# Mutating a nanobody against dihydrodipicolinate reductase

The starting design was a 126-residue nanobody modelled against strands and loops of dihydrodipicolinate reductase from Alphaproteobacteria.

Target: MRAILALVLSLALGNPAFAEGFAQITERDRFVSLIEGRDLTRFGITLNVTPDGRIKGRAFGRDVTGAWRWNGGYFCRDLYWGQMDLGPNCQAVRVQGSTLRFISDQGQGQFADLQLR

Starting design: EVQLVESGGGVVQPGGSLRLSCAASGFLSSKDGLYWYRQAAGIERELIASIFGEDFTFYVKSVKGRFTISRDNSENTMYLQMNSLRAEDTGLYYCAKSKFPVDDEDYPLDEDNFYWGQGTLVTVSS

Backbone model:
Amino acid sequence: MRAILALVLSLALGNPAFAEGFAQITERDRFVSLIEGRDLTRFGITLNVTPDGRIKGRAFGRDVTGAWRWNGGYFCRDLYWGQMDLGPNCQAVRVQGSTLRFISDQGQGQFADLQLR
Amino acid sequence: EVQLVESGGGVVQPGGSLRLSCAASGFLSSKDGLYWYRQAAGIERELIASIFGEDFTFYVKSVKGRFTISRDNSENTMYLQMNSLRAEDTGLYYCAKSKFPVDDEDYPLDEDNFYWGQGTLVTVSS
């Protein structure tokens, strides 16, 4: 039996730098400690997520309004963009430095990165 | 001045698909807001889809999951892929583009600050 390059691929598993990039937030109090008193921002977007379960802000020239709750380790929210109902979603939240990553469909969907400011 | 020209409208049966195109006469920037509106007979024109930057999209609830807005900056063109069409999707479809960068707080999203196409007719009938 030959030891193939499979052993070399095993050494690649010892480089977790990409996994260390974002840590998942599973506790409500940890999430609140990050967002309280700060805005979430990105190109064209400014949102304020408040500890009392509200979302307010602006995105691309329209008001954003909504509500959130922490449920089962996920950020579950309803959002409106102006009068457009964006529908509910529960998102996994990860953090790296001042960046929060919101991953739709309980971490299985697409994601958006927002900066804490 | 930017001109927008829609194409791809036509007659289609319920459950069918159409792809609308909107060609811009000028450069499409990542800071442009790009929009599709539709107007059914006797009703005000409504925003149904928008795209900001490369992939920030918003859809009205009645088309979400059936319609997809997209852009191709190399062709200066945006698209609306319409699937699972219904009779109530019948109308004039307009593309629009913001006149000002969408991240400029001095110029809010406002239809008076858009360039507009002339519309393309979509008819969904059995």
């Amino acid at each position: 039996m030959r030891a193939i390059l499979a052993l070399v691929l095993s050494l690649a598993l010892g480089n977790p730098a990409f996994a260390e990039g974002f840590a998942q937030i599973t506790e409500r109090d940890r999430f609140v400690s990050l967002i309280e008193g700060r805005d979430l921002t990105r190109f064209g977007i400014t949102l304020n997520v408040t500890p009392d379960g509200r979302i307010k802000g602006r995105a691309f020239g329209r008001d954003v309004t909504g509500a959130w709750r922490w449920n089962g380790g996920y950020f579950c929210r309803d959002l409106y963009w102006g009068q457009m109902d964006l529908g509910p979603n529960c998102q996994a939240v990860r953090v790296q430095g001042s960046t929060l990553r919101f991953i739709s469909d309980q971490g299985q969907g697409q994601f958006a990165d927002l900066q804490l400011r | 001045e930017v001109q927008l020209v829609e194409s791809g409208g036509g007659v289609v049966q319920p459950g069918g698909s159409l792809r609308l195109s909107c060609a811009a006469s000028g450069f499409l920037s990542s800071k442009d807001g790009l929009y599709w509106y539709r107007q059914a007979a006797g009703i005000e024109r409504e925003l149904i889809a928008s795209i900001f930057g490369e992939d920030f999209t918003f859809y009205v609830k009645s088309v979400k999951g059936r319609f997809t807005i997209s852009r191709d900056n190399s062709e200066n063109t945006m698209y609306l892929q319409m699937n699972s069409l219904r009779a109530e999707d019948t109308g004039l479809y307009y593309c629009a583009k913001s006149k000002f960068p969408v991240d400029d707080e001095d110029y809010p999203l406002d239809e008076d600050n858009f360039y507009w196409g002339q519309g393309t007719l979509v008819t969904v009938s059995s």

All structures and binding outcomes here were computed rather than measured. Numbering runs sequentially along each chain and follows no antibody scheme.

The binder's CDR2 laid Phe52, Phe56 and Phe58 over a largely hydrophobic patch around target Phe60 and Trp81. In CDR3, Val102 and Asp103 met target Phe43, while Leu109 lay against target Gly61, Arg62 and Trp81. Framework Lys61 formed a salt bridge with target Asp85. Each step mutated the running best, and mutations were carried forward only where stated.

## Step 1: K31A+F52V

The K31A+F52V change decreased the binder's predicted affinity. Binder Lys31 had rested on target Phe43, and binder Phe52 on target Phe60 and Trp81. Shortening both probably cost hydrophobic contact, but the variant could not be placed reliably.

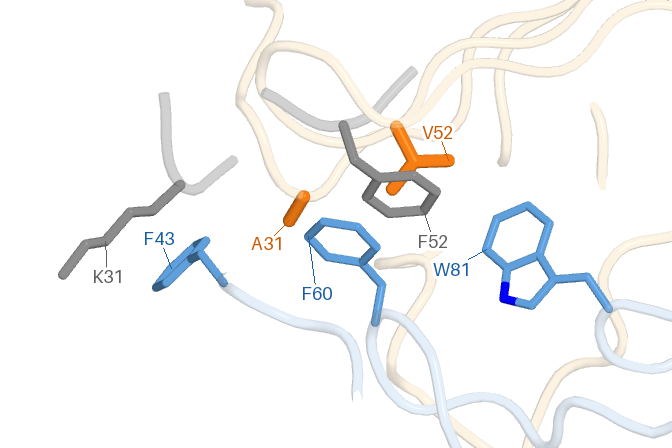
K31A and F52V near target Phe43, Phe60 and Trp81, with old side chains gray, new ones orange and target residues blue. In every panel, a dashed line is a polar contact in that particular model; some don't hold up in repeat predictions, and the text doesn't count them.

## Step 2: F58D

Against the target, the F58D form was predicted to perform far worse than the running best. Binder Phe58 had sat among target Phe60, Trp81 and Leu86. No dependable pose emerged with aspartate, whose charge would presumably be costly to bury among those nonpolar neighbours.

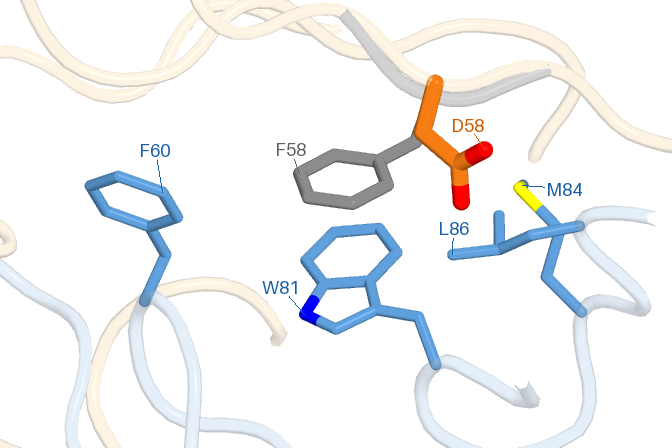
F58D laid onto the earlier pose, with target Phe60, Trp81, Met84 and Leu86.

## Step 3: L109F

L109F outperformed the running best by a large computed margin and was carried forward. Like the leucine, binder Phe109 contacted target Gly61, Arg62 and Trp81 and made a backbone hydrogen bond with that glycine. The pose shifted, bringing binder Tyr107 onto target Phe60 and Gly61. A broad ring may fit the flat arginine and tryptophan groups better than a branched chain does.

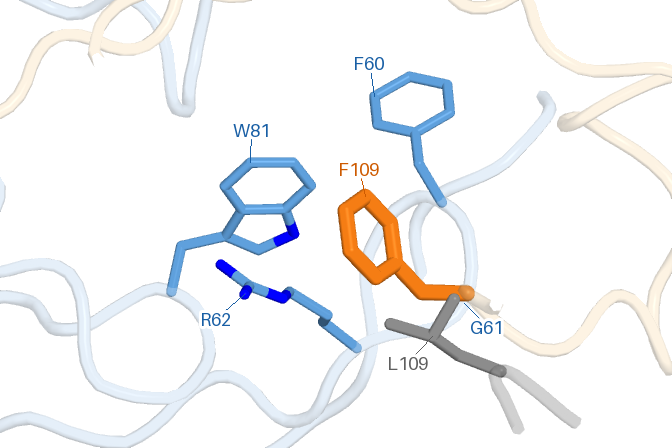
L109F beside target Phe60, Gly61, Arg62 and Trp81.

## Step 4: F58Y+D103I

If tested, F58Y+D103I would be expected to come out far behind the running best. Binder Phe58 had contacted target Phe60, Trp81 and Leu86, and binder Asp103 had touched target Phe43. The added hydroxyl may have suited the nonpolar patch poorly, but with paired mutations and no trustworthy pose, the cause stayed open.

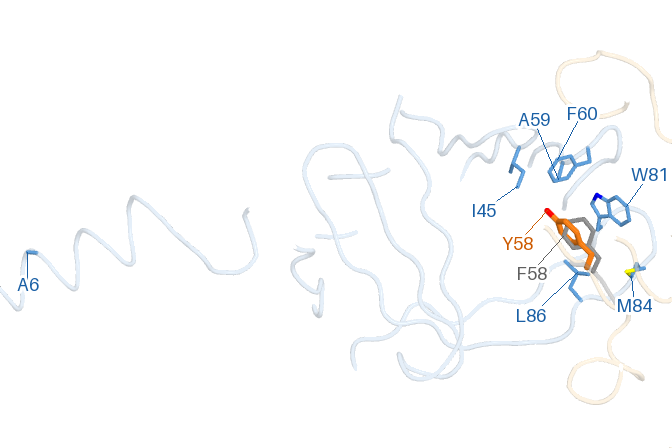
F58Y among target Ile45, Ala59, Phe60, Trp81 and Leu86.

## Step 5: E54V+F58L+Y107I

E54V+F58L+Y107I made the nanobody bind better in the prediction, and all three were carried forward. Binder Leu58 kept target Trp81 and Leu86 but gave up Phe60. Binder Ile107 only grazed target Gly61, losing the tyrosine's packing, and binder position 54 made no lasting contact before or after.

The pose moved, and binder Lys61 reached target Gly87. Since the mutated residues mostly lost contact, the contacts did not readily explain the gain.

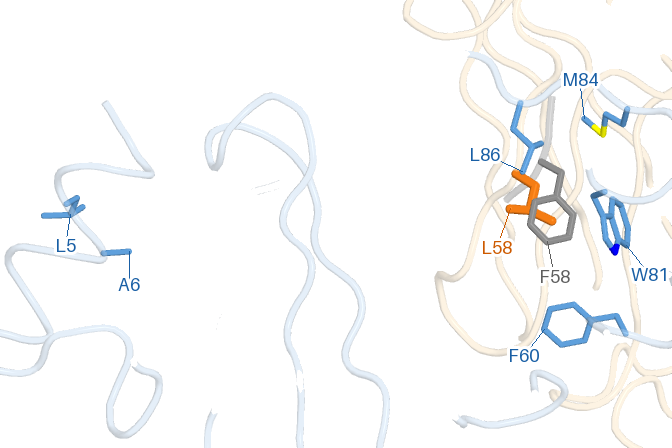
F58L near target Phe60, Trp81, Met84 and Leu86.

## Step 6: F52W+D103M

With F52W+D103M in place, modelled binding was worse. Binder Trp52 still met target Phe60 and Trp81, and binder Met103 reached target Phe60 as well as Phe43. However, binder Ser50 came off target Trp81, and binder Val102 off target Phe60. The larger side chains may have displaced their neighbours.

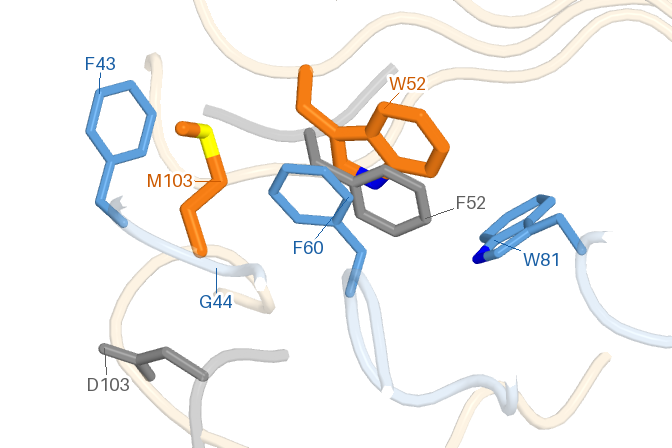
F52W and D103M with target Phe43, Gly44, Phe60 and Trp81.

## Step 7: S30R+V102L+F109I

The S30R+V102L+F109I change sharply decreased predicted affinity. Binder Ile109 retained target Arg62 and Trp81 but lost both packing and the backbone hydrogen bond at Gly61. Binder Leu102 merely brushed target Phe43, where valine had engaged Phe43 and Phe60, and binder Arg30 lost the serine's faint touch on Phe43.

Binder Asp104 replaced Asp103 against target Phe43, and binder Asp106 gained a salt bridge to target Arg58. These apparently did not offset the losses.

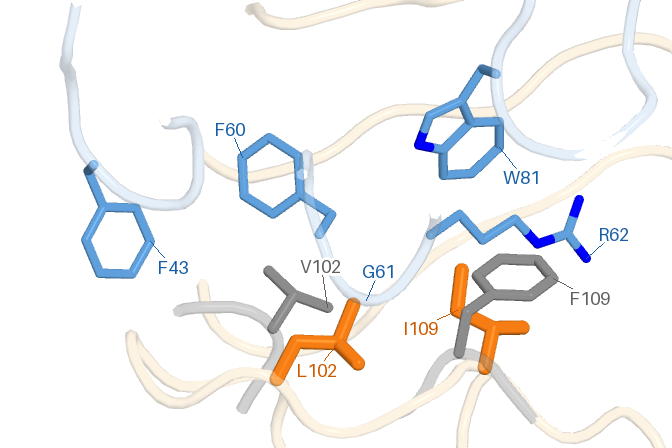
F109I and V102L beside target Phe43, Phe60, Gly61, Arg62 and Trp81.

## Step 8: F52W+G53R

The F52W+G53R form was computed to perform worse than the running best. Binder Arg53 leaned on target Phe43, which the glycine had hardly reached, and binder Trp52 kept target Phe60 and Trp81. As in step 6, binder Ser50 lost target Trp81, suggesting that tryptophan crowded this spot, though it was never tried alone.

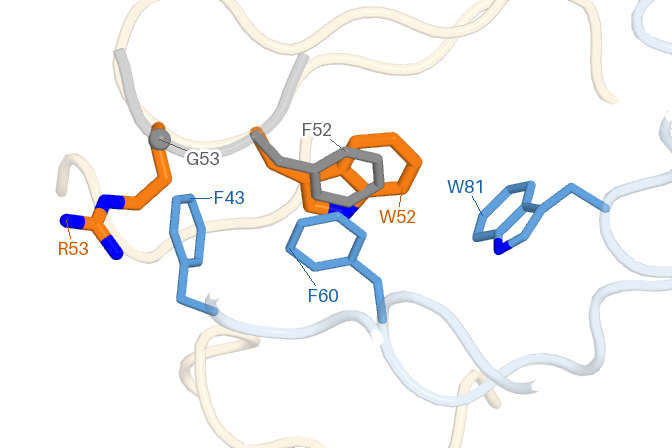
F52W and G53R near target Phe43, Phe60 and Trp81.

## Step 9: F52Y+F109N

F52Y+F109N underperformed the running best by a wide predicted margin. Binder Tyr52 preserved the contacts with target Phe60 and Trp81. Binder Asn109 stayed against target Gly61 and hydrogen-bonded with Phe60 and Arg62, but lost the Gly61 backbone bond and the packing on Arg62 and Trp81. New polar bonds seemed a poor trade for the ring, although the tyrosine could also have contributed.

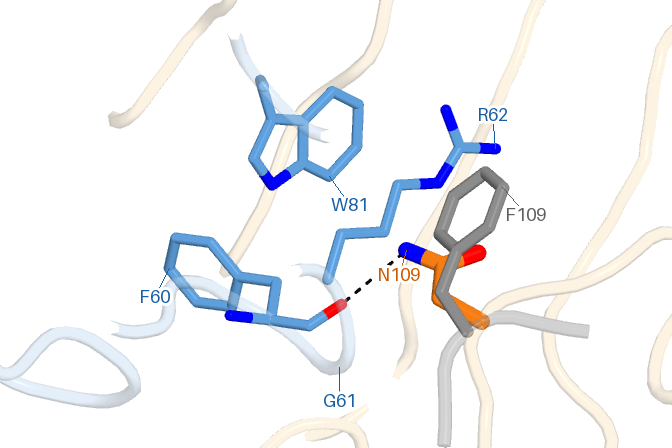
F109N with target Phe60, Gly61, Arg62 and Trp81.

## Step 10: E105D+I107D

In a test, E105D+I107D would be expected to fall far behind the running best. Binder Glu105 and Ile107 had only skimmed target Thr46 and Gly61, respectively, and the variant gave no reliable pose. Such light contacts explained little, though a charge at binder position 107, where tyrosine and isoleucine had both served, may have been unwelcome.

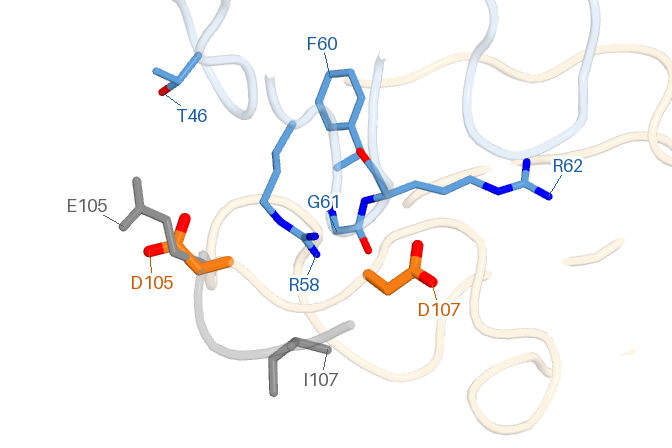
E105D and I107D laid onto the earlier pose, with target Thr46, Arg58, Phe60 and Gly61.

## Step 11: Y59M+I107Y

Y59M+I107Y improved predicted binding, and both were carried forward. The restored binder Tyr107 again covered target Phe60 and Gly61, where isoleucine had scarcely touched. Binder Met59, like the tyrosine before it, only brushed target Met84, Asp85 and Leu86, while binder Lys64 gained a hydrogen bond to the Leu86 backbone. Renewed aromatic packing was a plausible contributor, but neither mutation was isolated.

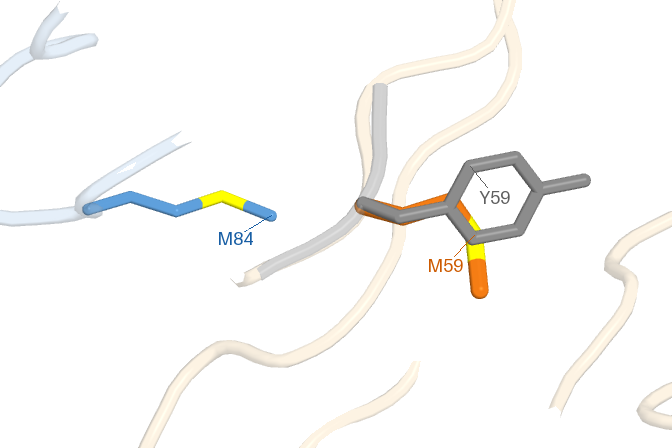
Y59M beside target Met84.

## Step 12: S50G+F52M+Y107W

With S50G+F52M+Y107W in place, the nanobody was predicted to bind far worse. Binder Met52 kept target Phe60 and Trp81, but binder Gly50 lost the serine's contact with Trp81. Binder Trp107 left target Phe60 and barely reached Gly61.

In the shifted pose, binder Phe56 lost target Arg42, binder Phe109 stopped packing on target Gly61, and the salt bridge to target Asp85 broke. Binder Tyr35 and Leu58 picked up target Trp81 and Met84, respectively, and binder Asp55 paired with target Arg42, apparently without compensating.

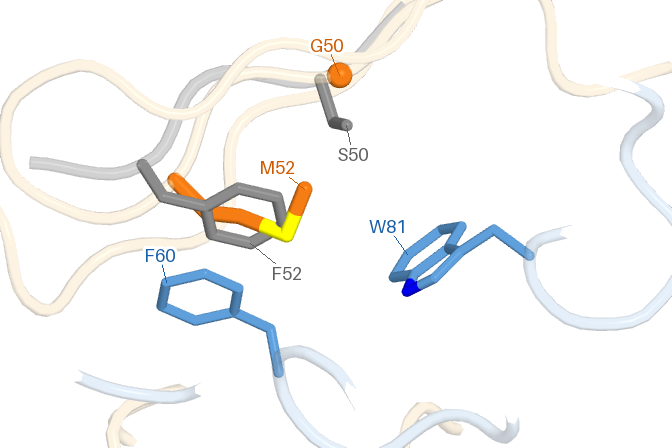
F52M and S50G near target Phe60 and Trp81.

## Step 13: P108E

The P108E change left predicted affinity about the same and was not kept. Binder Pro108 had lightly touched target Gly61, whereas the glutamate formed a salt bridge with target Arg58. Binder Lys64 meanwhile lost its hydrogen bond to target Leu86. That loss, or the cost of stripping water from the charges, may have cancelled any benefit.

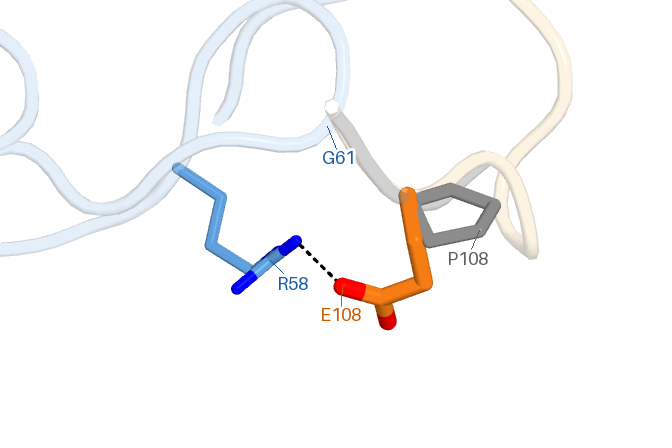
P108E with target Arg58 and Gly61, the old binder laid onto the new pose.

## Step 14: F52N

Against the target, the F52N form was predicted to perform worse than the running best. Binder Phe52 had spanned target Phe60 and Trp81, but asparagine reached only Phe60. This lone mutation gave the cleanest evidence on the position, suggesting that a small polar amide could not replace a ring between aromatic partners.

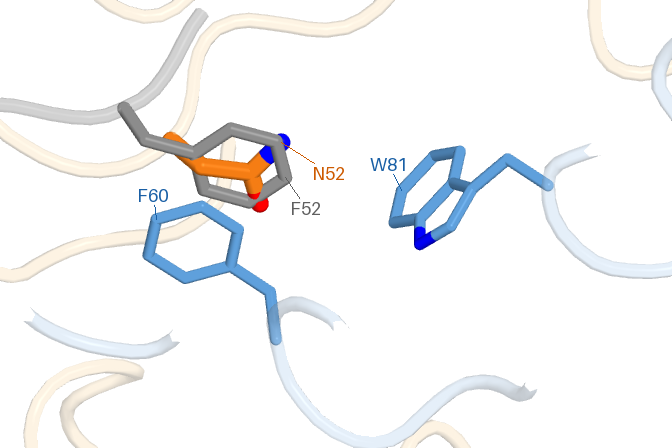
F52N beside target Phe60 and Trp81.

## Step 15: F52I+F56Y+D103N

F52I+F56Y+D103N fell far short of the running best in the calculation. Binder Ile52 lost target Trp81, and binder Tyr56 lost target Arg42 and Ile45, leaving both on Phe60 alone. Binder Asn103 stayed on target Phe43, while binder Lys64 lost its bond to target Leu86. Thinner CDR2 packing was a likely cause, with no single mutation clearly responsible.

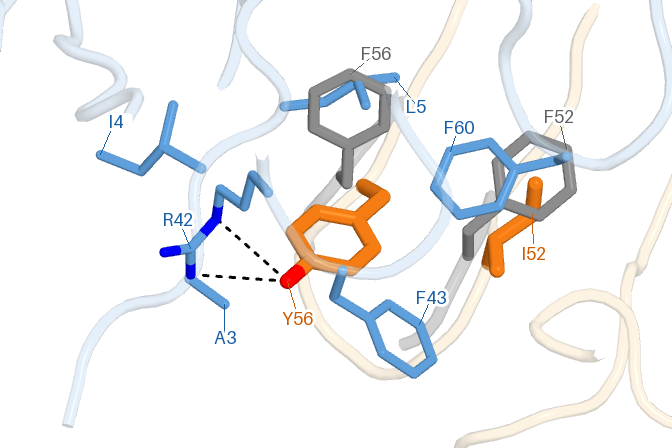
F56Y and F52I with target Arg42, Phe43 and Phe60, the old binder laid onto the new pose.

## Step 16: F52V+D103I

If tested, F52V+D103I would be expected to trail the running best. Binder Val52 held target Phe60 but lost Trp81, and binder position 103 moved from target Phe43 to Phe60 as the pose shifted. Valine, like asparagine and isoleucine, seemed too short to span the aromatic pair, although D103I may have shared the cost.

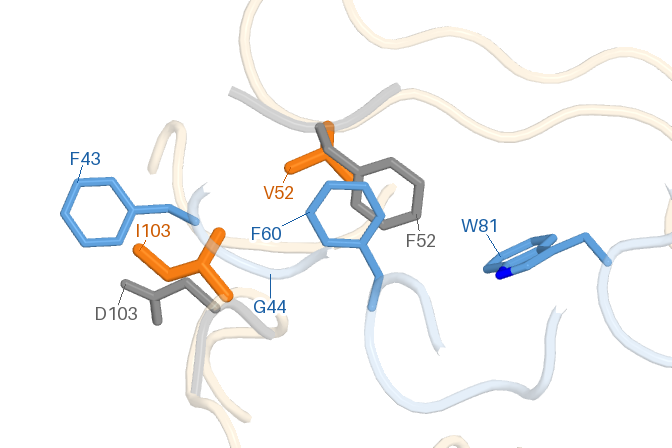
D103I and F52V near target Phe43, Gly44, Phe60 and Trp81.

## Step 17: L58Y+P108H

L58Y+P108H made modelled binding far worse. Binder Tyr58 kept target Trp81 and Leu86 and added Ala59. Binder His108 remained peripheral, grazing target Arg58 as well as Gly61. The contacts did not explain the drop, but it echoed step 4, hinting that a hydroxyl at binder position 58 was poorly tolerated.

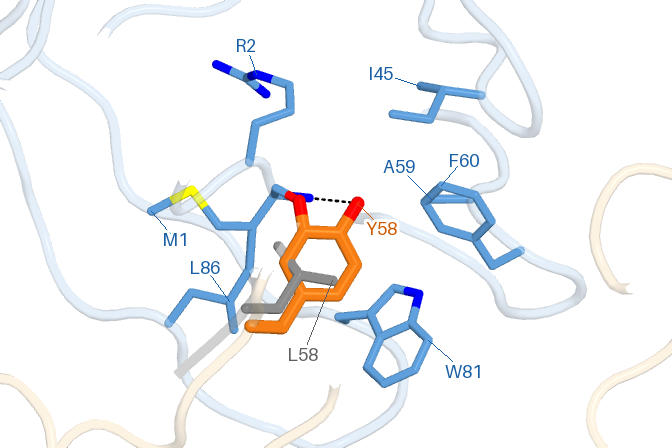
L58Y among target Ile45, Ala59, Phe60, Trp81 and Leu86.

## The best design and what the target wants

The overall best came from step 11. It differed from the start by E54V+F58L+Y59M+L109F and was predicted to bind far better, with a confidently modelled interface.

Final design: EVQLVESGGGVVQPGGSLRLSCAASGFLSSKDGLYWYRQAAGIERELIASIFGVDFTLMVKSVKGRFTISRDNSENTMYLQMNSLRAEDTGLYYCAKSKFPVDDEDYPFDEDNFYWGQGTLVTVSS

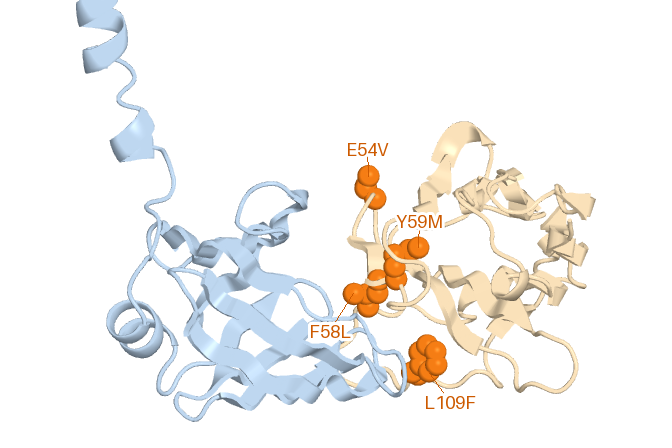
The final complex, with the target pale blue, the binder pale orange and side chains that differ from the start as orange spheres.

The predictions favored closely fitted hydrophobic packing around target Phe60, Gly61 and Trp81. In the binder's CDR3, the clearest preference was phenylalanine at 109, with its backbone bonded to target Gly61. Tyrosine at binder position 107 packed more fully than isoleucine or tryptophan.

In CDR2, they favored Phe52 spanning target Phe60 and Trp81, flanked by binder Ser50 and Phe56, with a nonpolar residue such as leucine at 58. Every variant replacing binder Phe52 ranked lower, though most carried other mutations. At the edges, binder Val102 met target Phe60, binder Asp103 met target Phe43, and binder Lys61 paired with target Asp85.

The predictions disfavored aspartate at binder position 58 and, less certainly, tyrosine there, tryptophan at 52, aspartate at 107 and isoleucine or asparagine at 109. No variant that added a salt bridge came out ahead, so preserving the aromatic packing looked like the higher priority.